The target was the head-to-tail stopper from Actinomycetes.

Target sequence: MIFHDKVQIRMEVPTGEEDAHGNPIVDITEADTRAEVFPLDTANSIDQSGRVISRYRMVLRTDVDIPSDIGSALTMRWSGFSGVLLVDGTVERHMLRGRLHHYELITKAVT

Starting nanobody (VHH), numbered sequentially along the chain: DVQLQASGGGSVQAGGSLRLSCVASQNIYRFLGMGWYRQVPGSQRERVALIALGKAFYAGSVEGRFTISRDNAKNSIYLQMNNLKPEDSAVYYCRAVSKNNYWGQGTQVTVSS

Computed backbone of the complex, before any changes:
Amino acid sequence: MIFHDKVQIRMEVPTGEEDAHGNPIVDITEADTRAEVFPLDTANSIDQSGRVISRYRMVLRTDVDIPSDIGSALTMRWSGFSGVLLVDGTVERHMLRGRLHHYELITKAVT
Amino acid sequence: DVQLQASGGGSVQAGGSLRLSCVASQNIYRFLGMGWYRQVPGSQRERVALIALGKAFYAGSVEGRFTISRDNAKNSIYLQMNNLKPEDSAVYYCRAVSKNNYWGQGTQVTVSS
């Protein structure tokens, strides 16, 4: 499998502590990895603020440990899009001969 | 429900080494991160090491001496502690992070001068 794109994965990991205002204190972790990025929508959608919404399927290498229960904690950046990409749904773990072969996930952006 | 079982604590002279282990009752692929915390009586728990997205992060006081690692097949994380100092004496807790925090029972590490 060939991965032509570079992506940065960023994740906020709650420390279990809160600041003086009750907000969770988080550790931020970032990892660079290789991916293949596929646009899902050929026509742009526009939200109520006039921003373009785009979705991308990403196939990612397994040289990072992407959690299955990520919720909204994980974001991505990719040079083909100027903003932040949010994970939309769950991270799929694709097995080949009993071994993890690649991840697949959907991202979305609001510009 | 997630259970974490920490082990490997003990007594050692300064300069010695210990290896802590933490085994989870569930697949550790689900967690945002896993790590080690330590606490001395009268103080709050402090973060020692965190592993997330395949990267390790350390408190400044242990960097270069401690190594966290993860074995997904064994649902385990480890803390290799080298060149131990008396100030490393504490109860060590493992933690798994999702929407909730999951804590193991502590394991005592005692480093004598």
């Amino acid at each position: 499998m060939i991965f032509h794109d570079k992506v940065q994965i960023r994740m906020e990991v709650p420390t279990g502590e809160e600041d003086a205002h009750g907000n969770p204190i988080v550790d931020i972790t970032e990892a660079d990895t290789r991916a293949e990025v596929f646009p899902l929508d050929t026509a742009n959608s526009i939200d109520q603020s006039g921003r373009v919404i785009s979705r991308y399927r990403m196939v990612l290498r397994t040289d990072v440990d992407i959690p299955s229960d990520i919720g909204s904690a994980l974001t991505m950046r990719w040079s083909g899009f100027s903003g932040v990409l949010l994970v939309d749904g769950t991270v799929e773990r694709h097995m080949l001969r009993g071994r993890l072969h690649h991840y697949e996930l959907i991202t979305k952006a609001v510009t | 429900d997630v259970q974490l079982q920490a082990s490997g604590g003990g007594s050692v002279q300064a300069g010695g080494s210990l290896r802590l282990s933490c085994v989870a009752s569930q697949n550790i692929y689900r967690f945002l991160g896993m790590g080690w915390y330590r606490q001395v009586p009268g103080s709050q728990r402090e973060r020692v090491a965190l592993i997330a997205l395949g990267k390790a992060f350390y408190a400044g006081s242990v960097e270069g001496r401690f190594t966290i690692s993860r074995d997904n097949a064994k649902n385990s994380i480890y803390l290799q502690m080298n060149n131990l100092k008396p100030e490393d004496s504490a109860v060590y807790y493992c933690r798994a992070v999702s929407k909730n925090n999951y804590w193991g029972q502590g394991t005592q590490v005692t480093v004598s001068s």

All structures and binding effects described here were computed, not measured.

When the binder underwent F57N in CDR2, its complex with the target was predicted to form more readily. Phe57 had rested against the target's Thr29, a strand residue, whereas Asn57 hydrogen-bonded to it. A small polar side chain may have suited the threonine's hydroxyl better than a ring did. The binder's Tyr29 and Lys55 also gained packing against the target's Ser68 and Thr29, respectively. The variant became the working design.

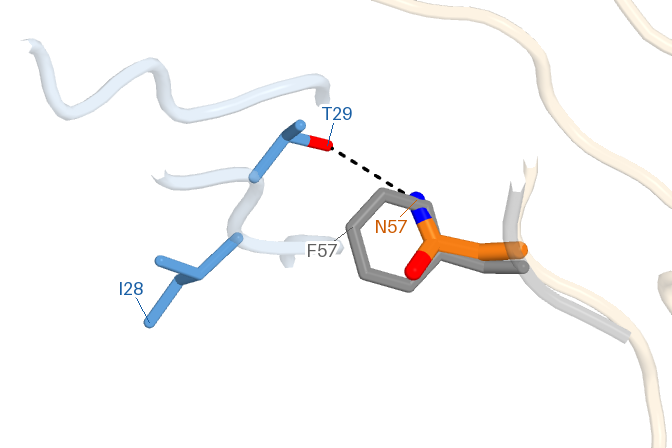
F57N beside the target's Ile28 and Thr29, with the old side chain gray, the new one orange and target residues blue. Dashes in these pictures mark polar contacts in a single prediction; the description keeps to bonds found in a majority of the models.

Grafting Y29N and F31W onto CDR1 of the working design loosened its predicted grip. The binder's Tyr29 had made a backbone-to-backbone hydrogen bond with the target's Ser68 and packed against Ser68 and Arg93. Asn29 only grazed the target's Pro67, as did position 31 with either ring. Losing the tyrosine's contacts was the likelier cause, though the replacements were not tested apart. Neither was kept.

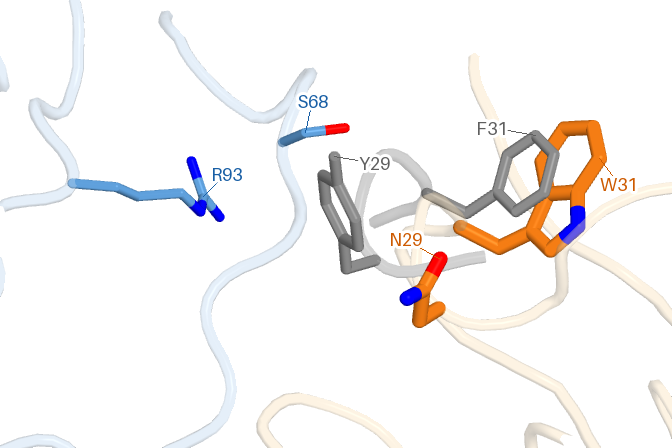
Y29N and F31W, shown with the target's Ser68 and Arg93.

With L53I in CDR2, modelled target engagement was comparable to that of the working design. Leu53 had lain against the target's Ile9, Met11, Thr29 and Ala31, a largely nonpolar strand surface. Ile53 covered the same patch, reached Glu30 and made a backbone hydrogen bond with Asp65. The additions brought no clear benefit, so leucine stayed.

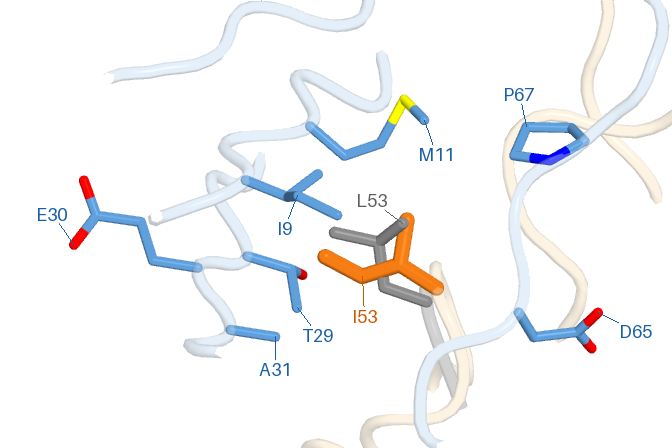
L53I among the target's Ile9, Met11, Thr29, Glu30, Ala31, Asp65 and Pro67.

Variant Y29F behaved in the model as a binder about equivalent to the working design. Phe29 preserved both the backbone bond to the target's Ser68 and the packing against Ser68 and Arg93. This suggested that the ring mattered more than the hydroxyl here. Tyrosine was retained.

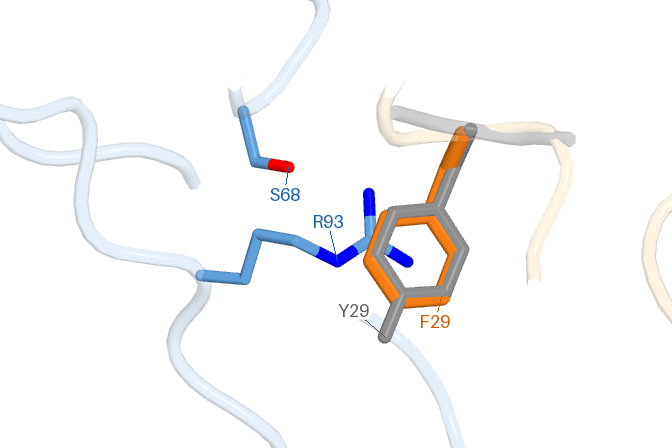
Y29F next to the target's Ser68 and Arg93.

When CDR1 received Y29L and R30L, the complex was predicted to form far less readily. The pair removed the ring that lay against the target's Arg93 and the positive charge through which the binder's Arg30 formed a salt bridge with Asp69. The variant could not be placed reliably on the target. Leucines were presumably poor substitutes along this polar stretch, but the cost of each was unknown. Both were dropped.

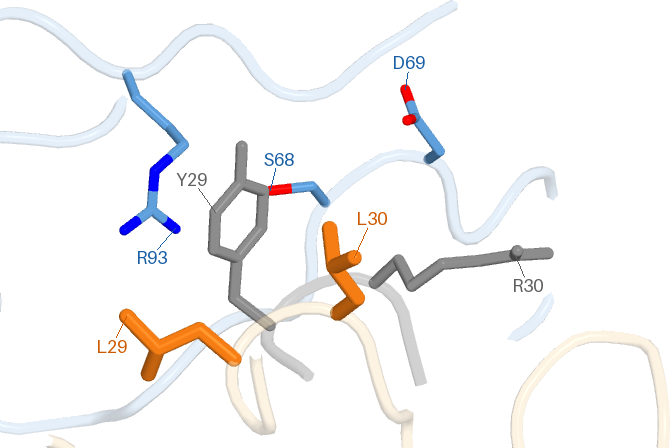
Y29L and R30L, with the target's Ser68, Asp69 and Arg93.

Adding A56P in CDR2 and N101T in CDR3 improved the predicted grip. Position 56 had no stable target contact before or after, and Thr101 gave up the faint touch of Asn101 on the target's Pro14 and Gly16. The binder's framework Arg70 gained packing against the target's Asp65, while Asn57 lost its hydrogen bond to Thr29. These contacts did not readily explain the gain. Proline might have stiffened CDR2, but neither replacement could be credited alone. Both entered the working design.

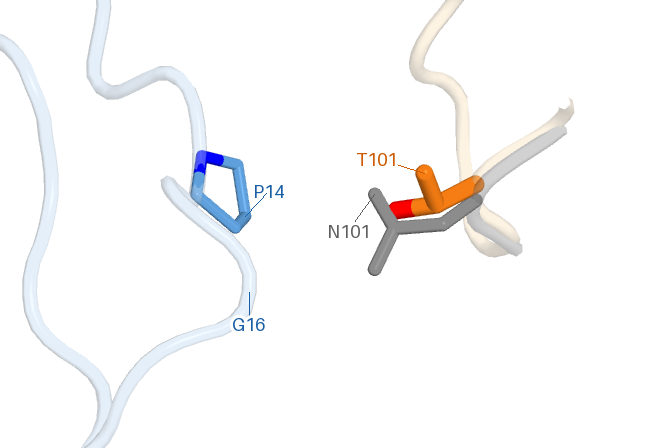
N101T near the target's Pro14 and Gly16.

The CDR2 pair L53Q and G54N greatly reduced computed engagement. In the working design, Leu53 covered the target's Ile9, Met11, Thr29 and Ala31 and now also made a backbone hydrogen bond with Asp65, which Gly54 brushed. No dependable binding position emerged for the variant. Glutamine may have been too polar for the patch, or a side chain at position 54 may have disturbed the loop. The pair was discarded.

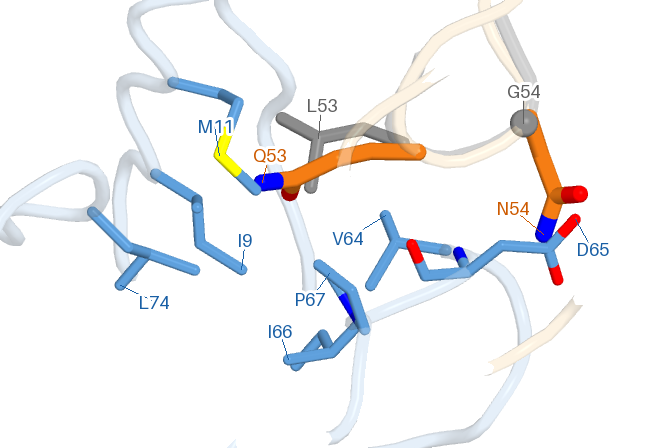
L53Q and G54N laid onto the earlier design's pose, with the target's Ile9, Met11, Val64 to Pro67 and Leu74.

The variant carrying L53I and G54Y was modelled as a severely compromised binder, and its placement on the target was uncertain. Isoleucine had been tolerated alone in an earlier background, so suspicion fell mainly on Tyr54. Glycine takes little room and allows backbone angles that other residues resist, and either property could have mattered beside the target's Asp65. The working design was unchanged.

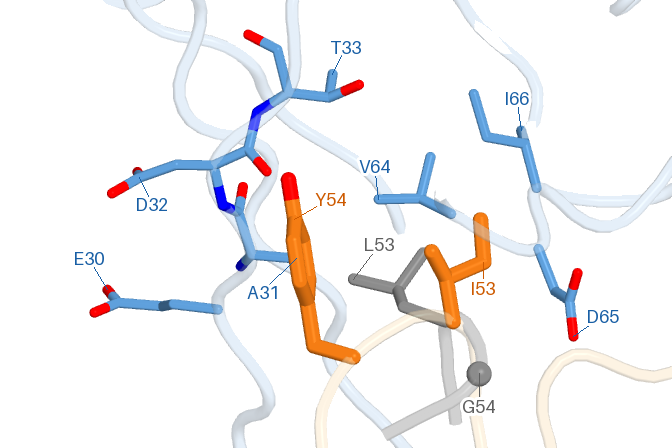
L53I and G54Y laid onto the earlier design's pose, with the target's Glu30 to Thr33 and Val64 to Ile66.

With Y29K and L32T in CDR1, the complex was expected to form much less readily. Lys29 merely skimmed the target's Pro67 and Ser68, without the tyrosine's backbone bond or its packing on Arg93, a residue whose charge could repel lysine. Leu32 had nestled against the target's Met11, Ile70 and Ala73, but the shorter, more polar Thr32 reached only Met11. The binder's Leu53 also lost its bond to Asp65, and new packing of its Ser98 against Asp69 evidently did not compensate. Neither replacement was carried forward.

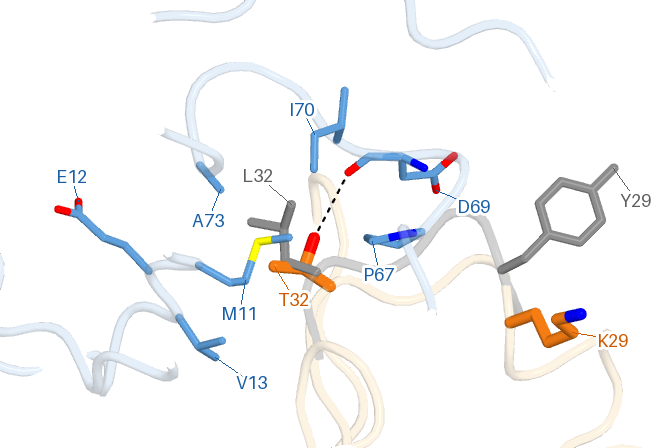
L32T and Y29K, with the target's Met11, Glu12, Val13, Pro67, Asp69, Ile70 and Ala73.

Grafting G33L in CDR1 and K55L in CDR2 onto the working design sharply loosened its predicted grip. Gly33 had lightly touched the target's Val13, and Lys55 had packed against Thr29 and Ala31. The model found no convincing arrangement for the new complex. Leu33 might have crowded the interface, or Leu55 might have lacked the lysine's reach and its charge near the target's Glu30. The two effects could not be separated, and both replacements were set aside.

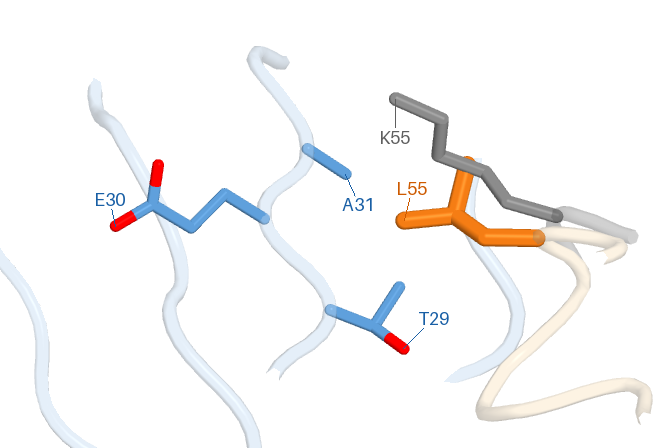
K55L laid onto the earlier design's pose, beside the target's Thr29, Glu30 and Ala31.

L32R lowered modelled engagement relative to the working design. Arg32 still packed against the target's Met11 and Ala73 but let go of Ile70. In CDR2, Leu50 lost its packing against the target's Asp27, and Lys55 its packing against Thr29. Arginine's long aliphatic stem probably stood in for leucine in part, while its charged tip fitted the hydrophobic patch poorly. Leucine remained.

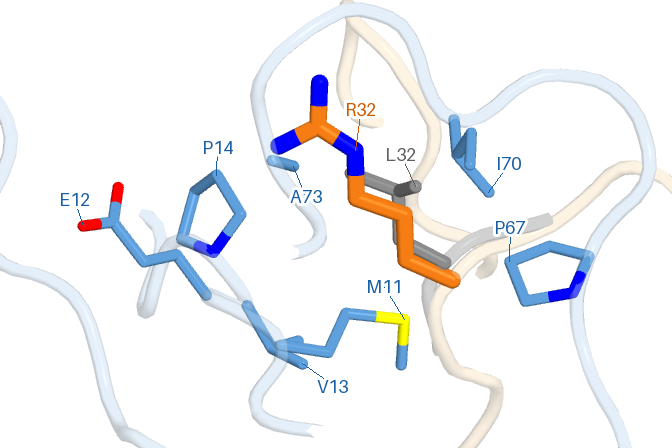
L32R among the target's Met11 to Pro14, Pro67, Ile70 and Ala73.

Variant G33N behaved as an improved binder in the prediction. Asn33 itself made only light contact with the target's Val13 and Asp27, but the neighbouring Leu32 now also packed against Val13 and Pro67. In CDR3, Arg95 lost its hydrogen bond to the backbone of the target's Pro14 and its packing on Thr15. The benefit may have been indirect, with asparagine helping CDR1 seat Leu32 more fully. G33N joined the working design.

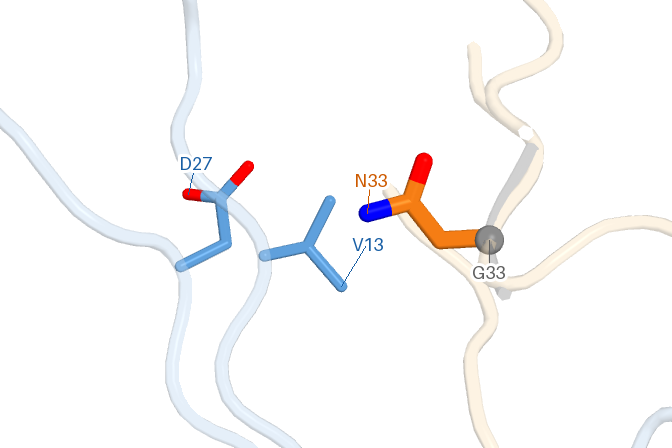
G33N beside the target's Val13 and Asp27.

When the binder underwent L32D, the complex was predicted to form far less readily. Leu32 had been surrounded by the target's Met11, Val13, Pro67, Ile70 and Ala73, whereas the aspartate variant had no trustworthy placement. Burying a short, negative side chain among nonpolar groups is costly, and the target's nearby Asp69 may have added repulsion. The replacement was rejected.

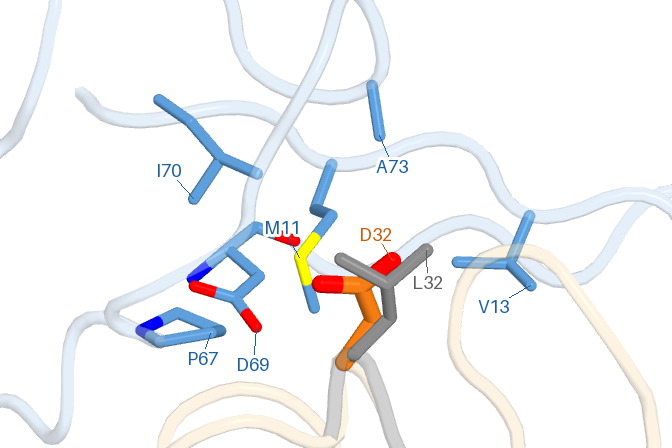
L32D laid onto the earlier design's pose, with the target's Met11, Val13, Pro67, Asp69, Ile70 and Ala73.

Introducing N33R in CDR1 and L53F in CDR2 greatly weakened the computed grip and left the binder's position unresolved. Both put larger side chains at the interface, one where Asn33 had brushed the target's Val13 and Asp27, the other on the Ile9 and Met11 patch covered by Leu53. Crowding at either site could have outweighed any attraction between arginine and Asp27. Neither was adopted.

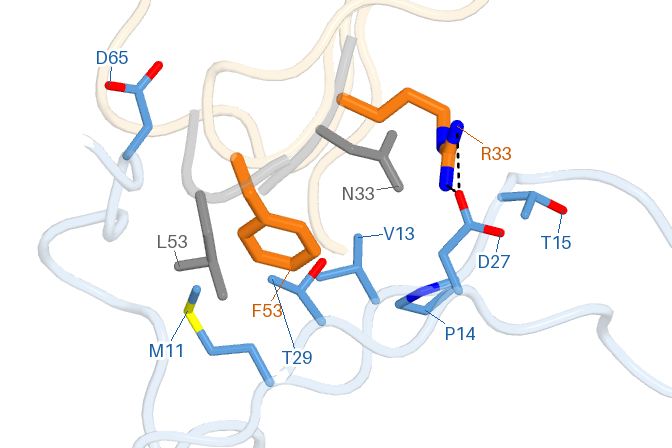
L53F and N33R, with the target's Met11, Val13, Pro14, Thr15, Asp27, Thr29 and Asp65.

Combining Y29F and L53I left predicted engagement far below that of the working design, with no well-defined complex. Each had been roughly neutral alone, preserving the packing against the target's Ser68 and Arg93 or against its Ile9 and Met11 patch. Those earlier contacts did not explain this result. Small shifts may have compounded, or the replacements adopted since may have changed what was tolerated. The binder kept Tyr29 and Leu53.

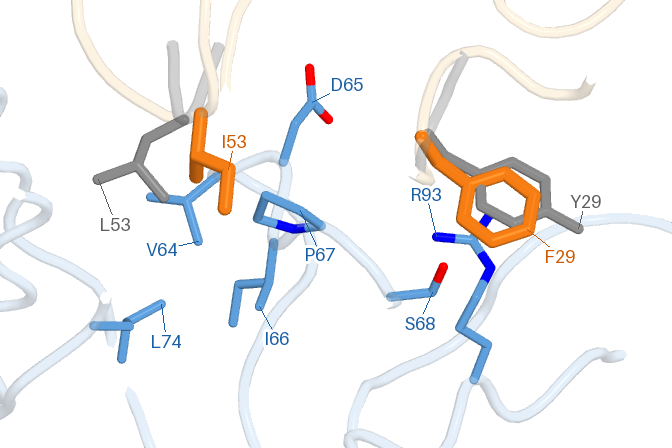
L53I and Y29F laid onto the earlier design's pose, with the target's Val64 to Ser68, Leu74 and Arg93.

Variant N33D was predicted to be a badly compromised binder and could not be positioned with confidence. Aspartate is nearly the same size as asparagine, so charge was the probable cause: it would have sat close to the target's acidic Asp27 and nonpolar Val13. Asparagine was kept.

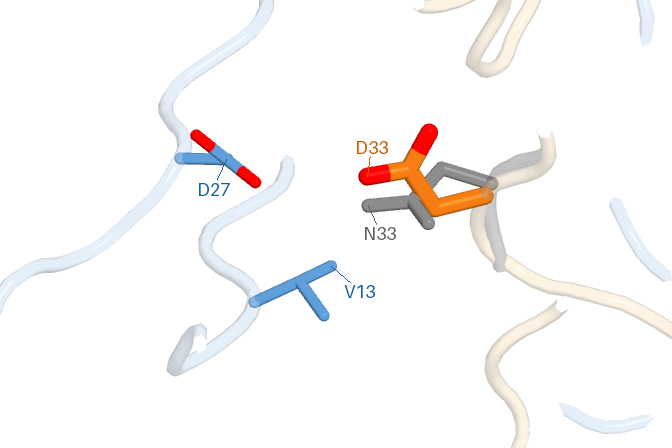
N33D laid onto the earlier design's pose, next to the target's Val13 and Asp27.

The best design overall carried G33N, A56P, F57N and N101T. It was predicted to bind far better than the starting nanobody, and its modelled interface was moderately confident.

Final sequence: DVQLQASGGGSVQAGGSLRLSCVASQNIYRFLNMGWYRQVPGSQRERVALIALGKPNYAGSVEGRFTISRDNAKNSIYLQMNNLKPEDSAVYYCRAVSKNTYWGQGTQVTVSS

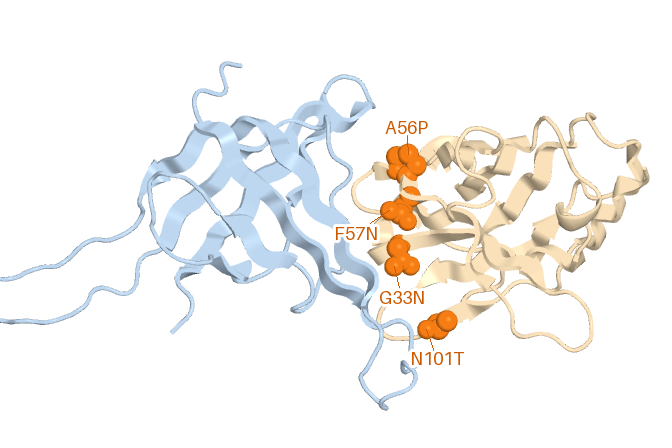
The whole final complex, with the target pale blue, the binder pale orange and side chains that differ from the start as orange spheres.

The predictions favored medium-sized aliphatic side chains on the target's nonpolar surface: binder Leu32 against Met11, Val13, Pro67, Ile70 and Ala73, and binder Leu53 against Ile9, Met11, Thr29 and Ala31. They also favored an aromatic ring at binder position 29, lying against the target's Ser68 and Arg93, and neutral asparagines at positions 33 and 57, although the hydrogen bond from Asn57 did not persist. Around this core, the binder's Arg30, Arg47 and Arg70 formed salt bridges with the target's Asp69, Asp27 and Asp65, respectively, its Arg95 bonded to the Thr15 backbone, and its Val97 packed against Val13. None of these supporting residues was varied alone.

The predictions disfavored charge at binder position 32 and a negative charge at 33. On the weaker evidence of paired replacements, they also argued against bulk at 33, polar or aromatic side chains at 53, and giving up the ring at 29, Arg30, Gly54 or Lys55. Conservative replacements that seemed harmless separately could not be assumed safe together or in a changed background.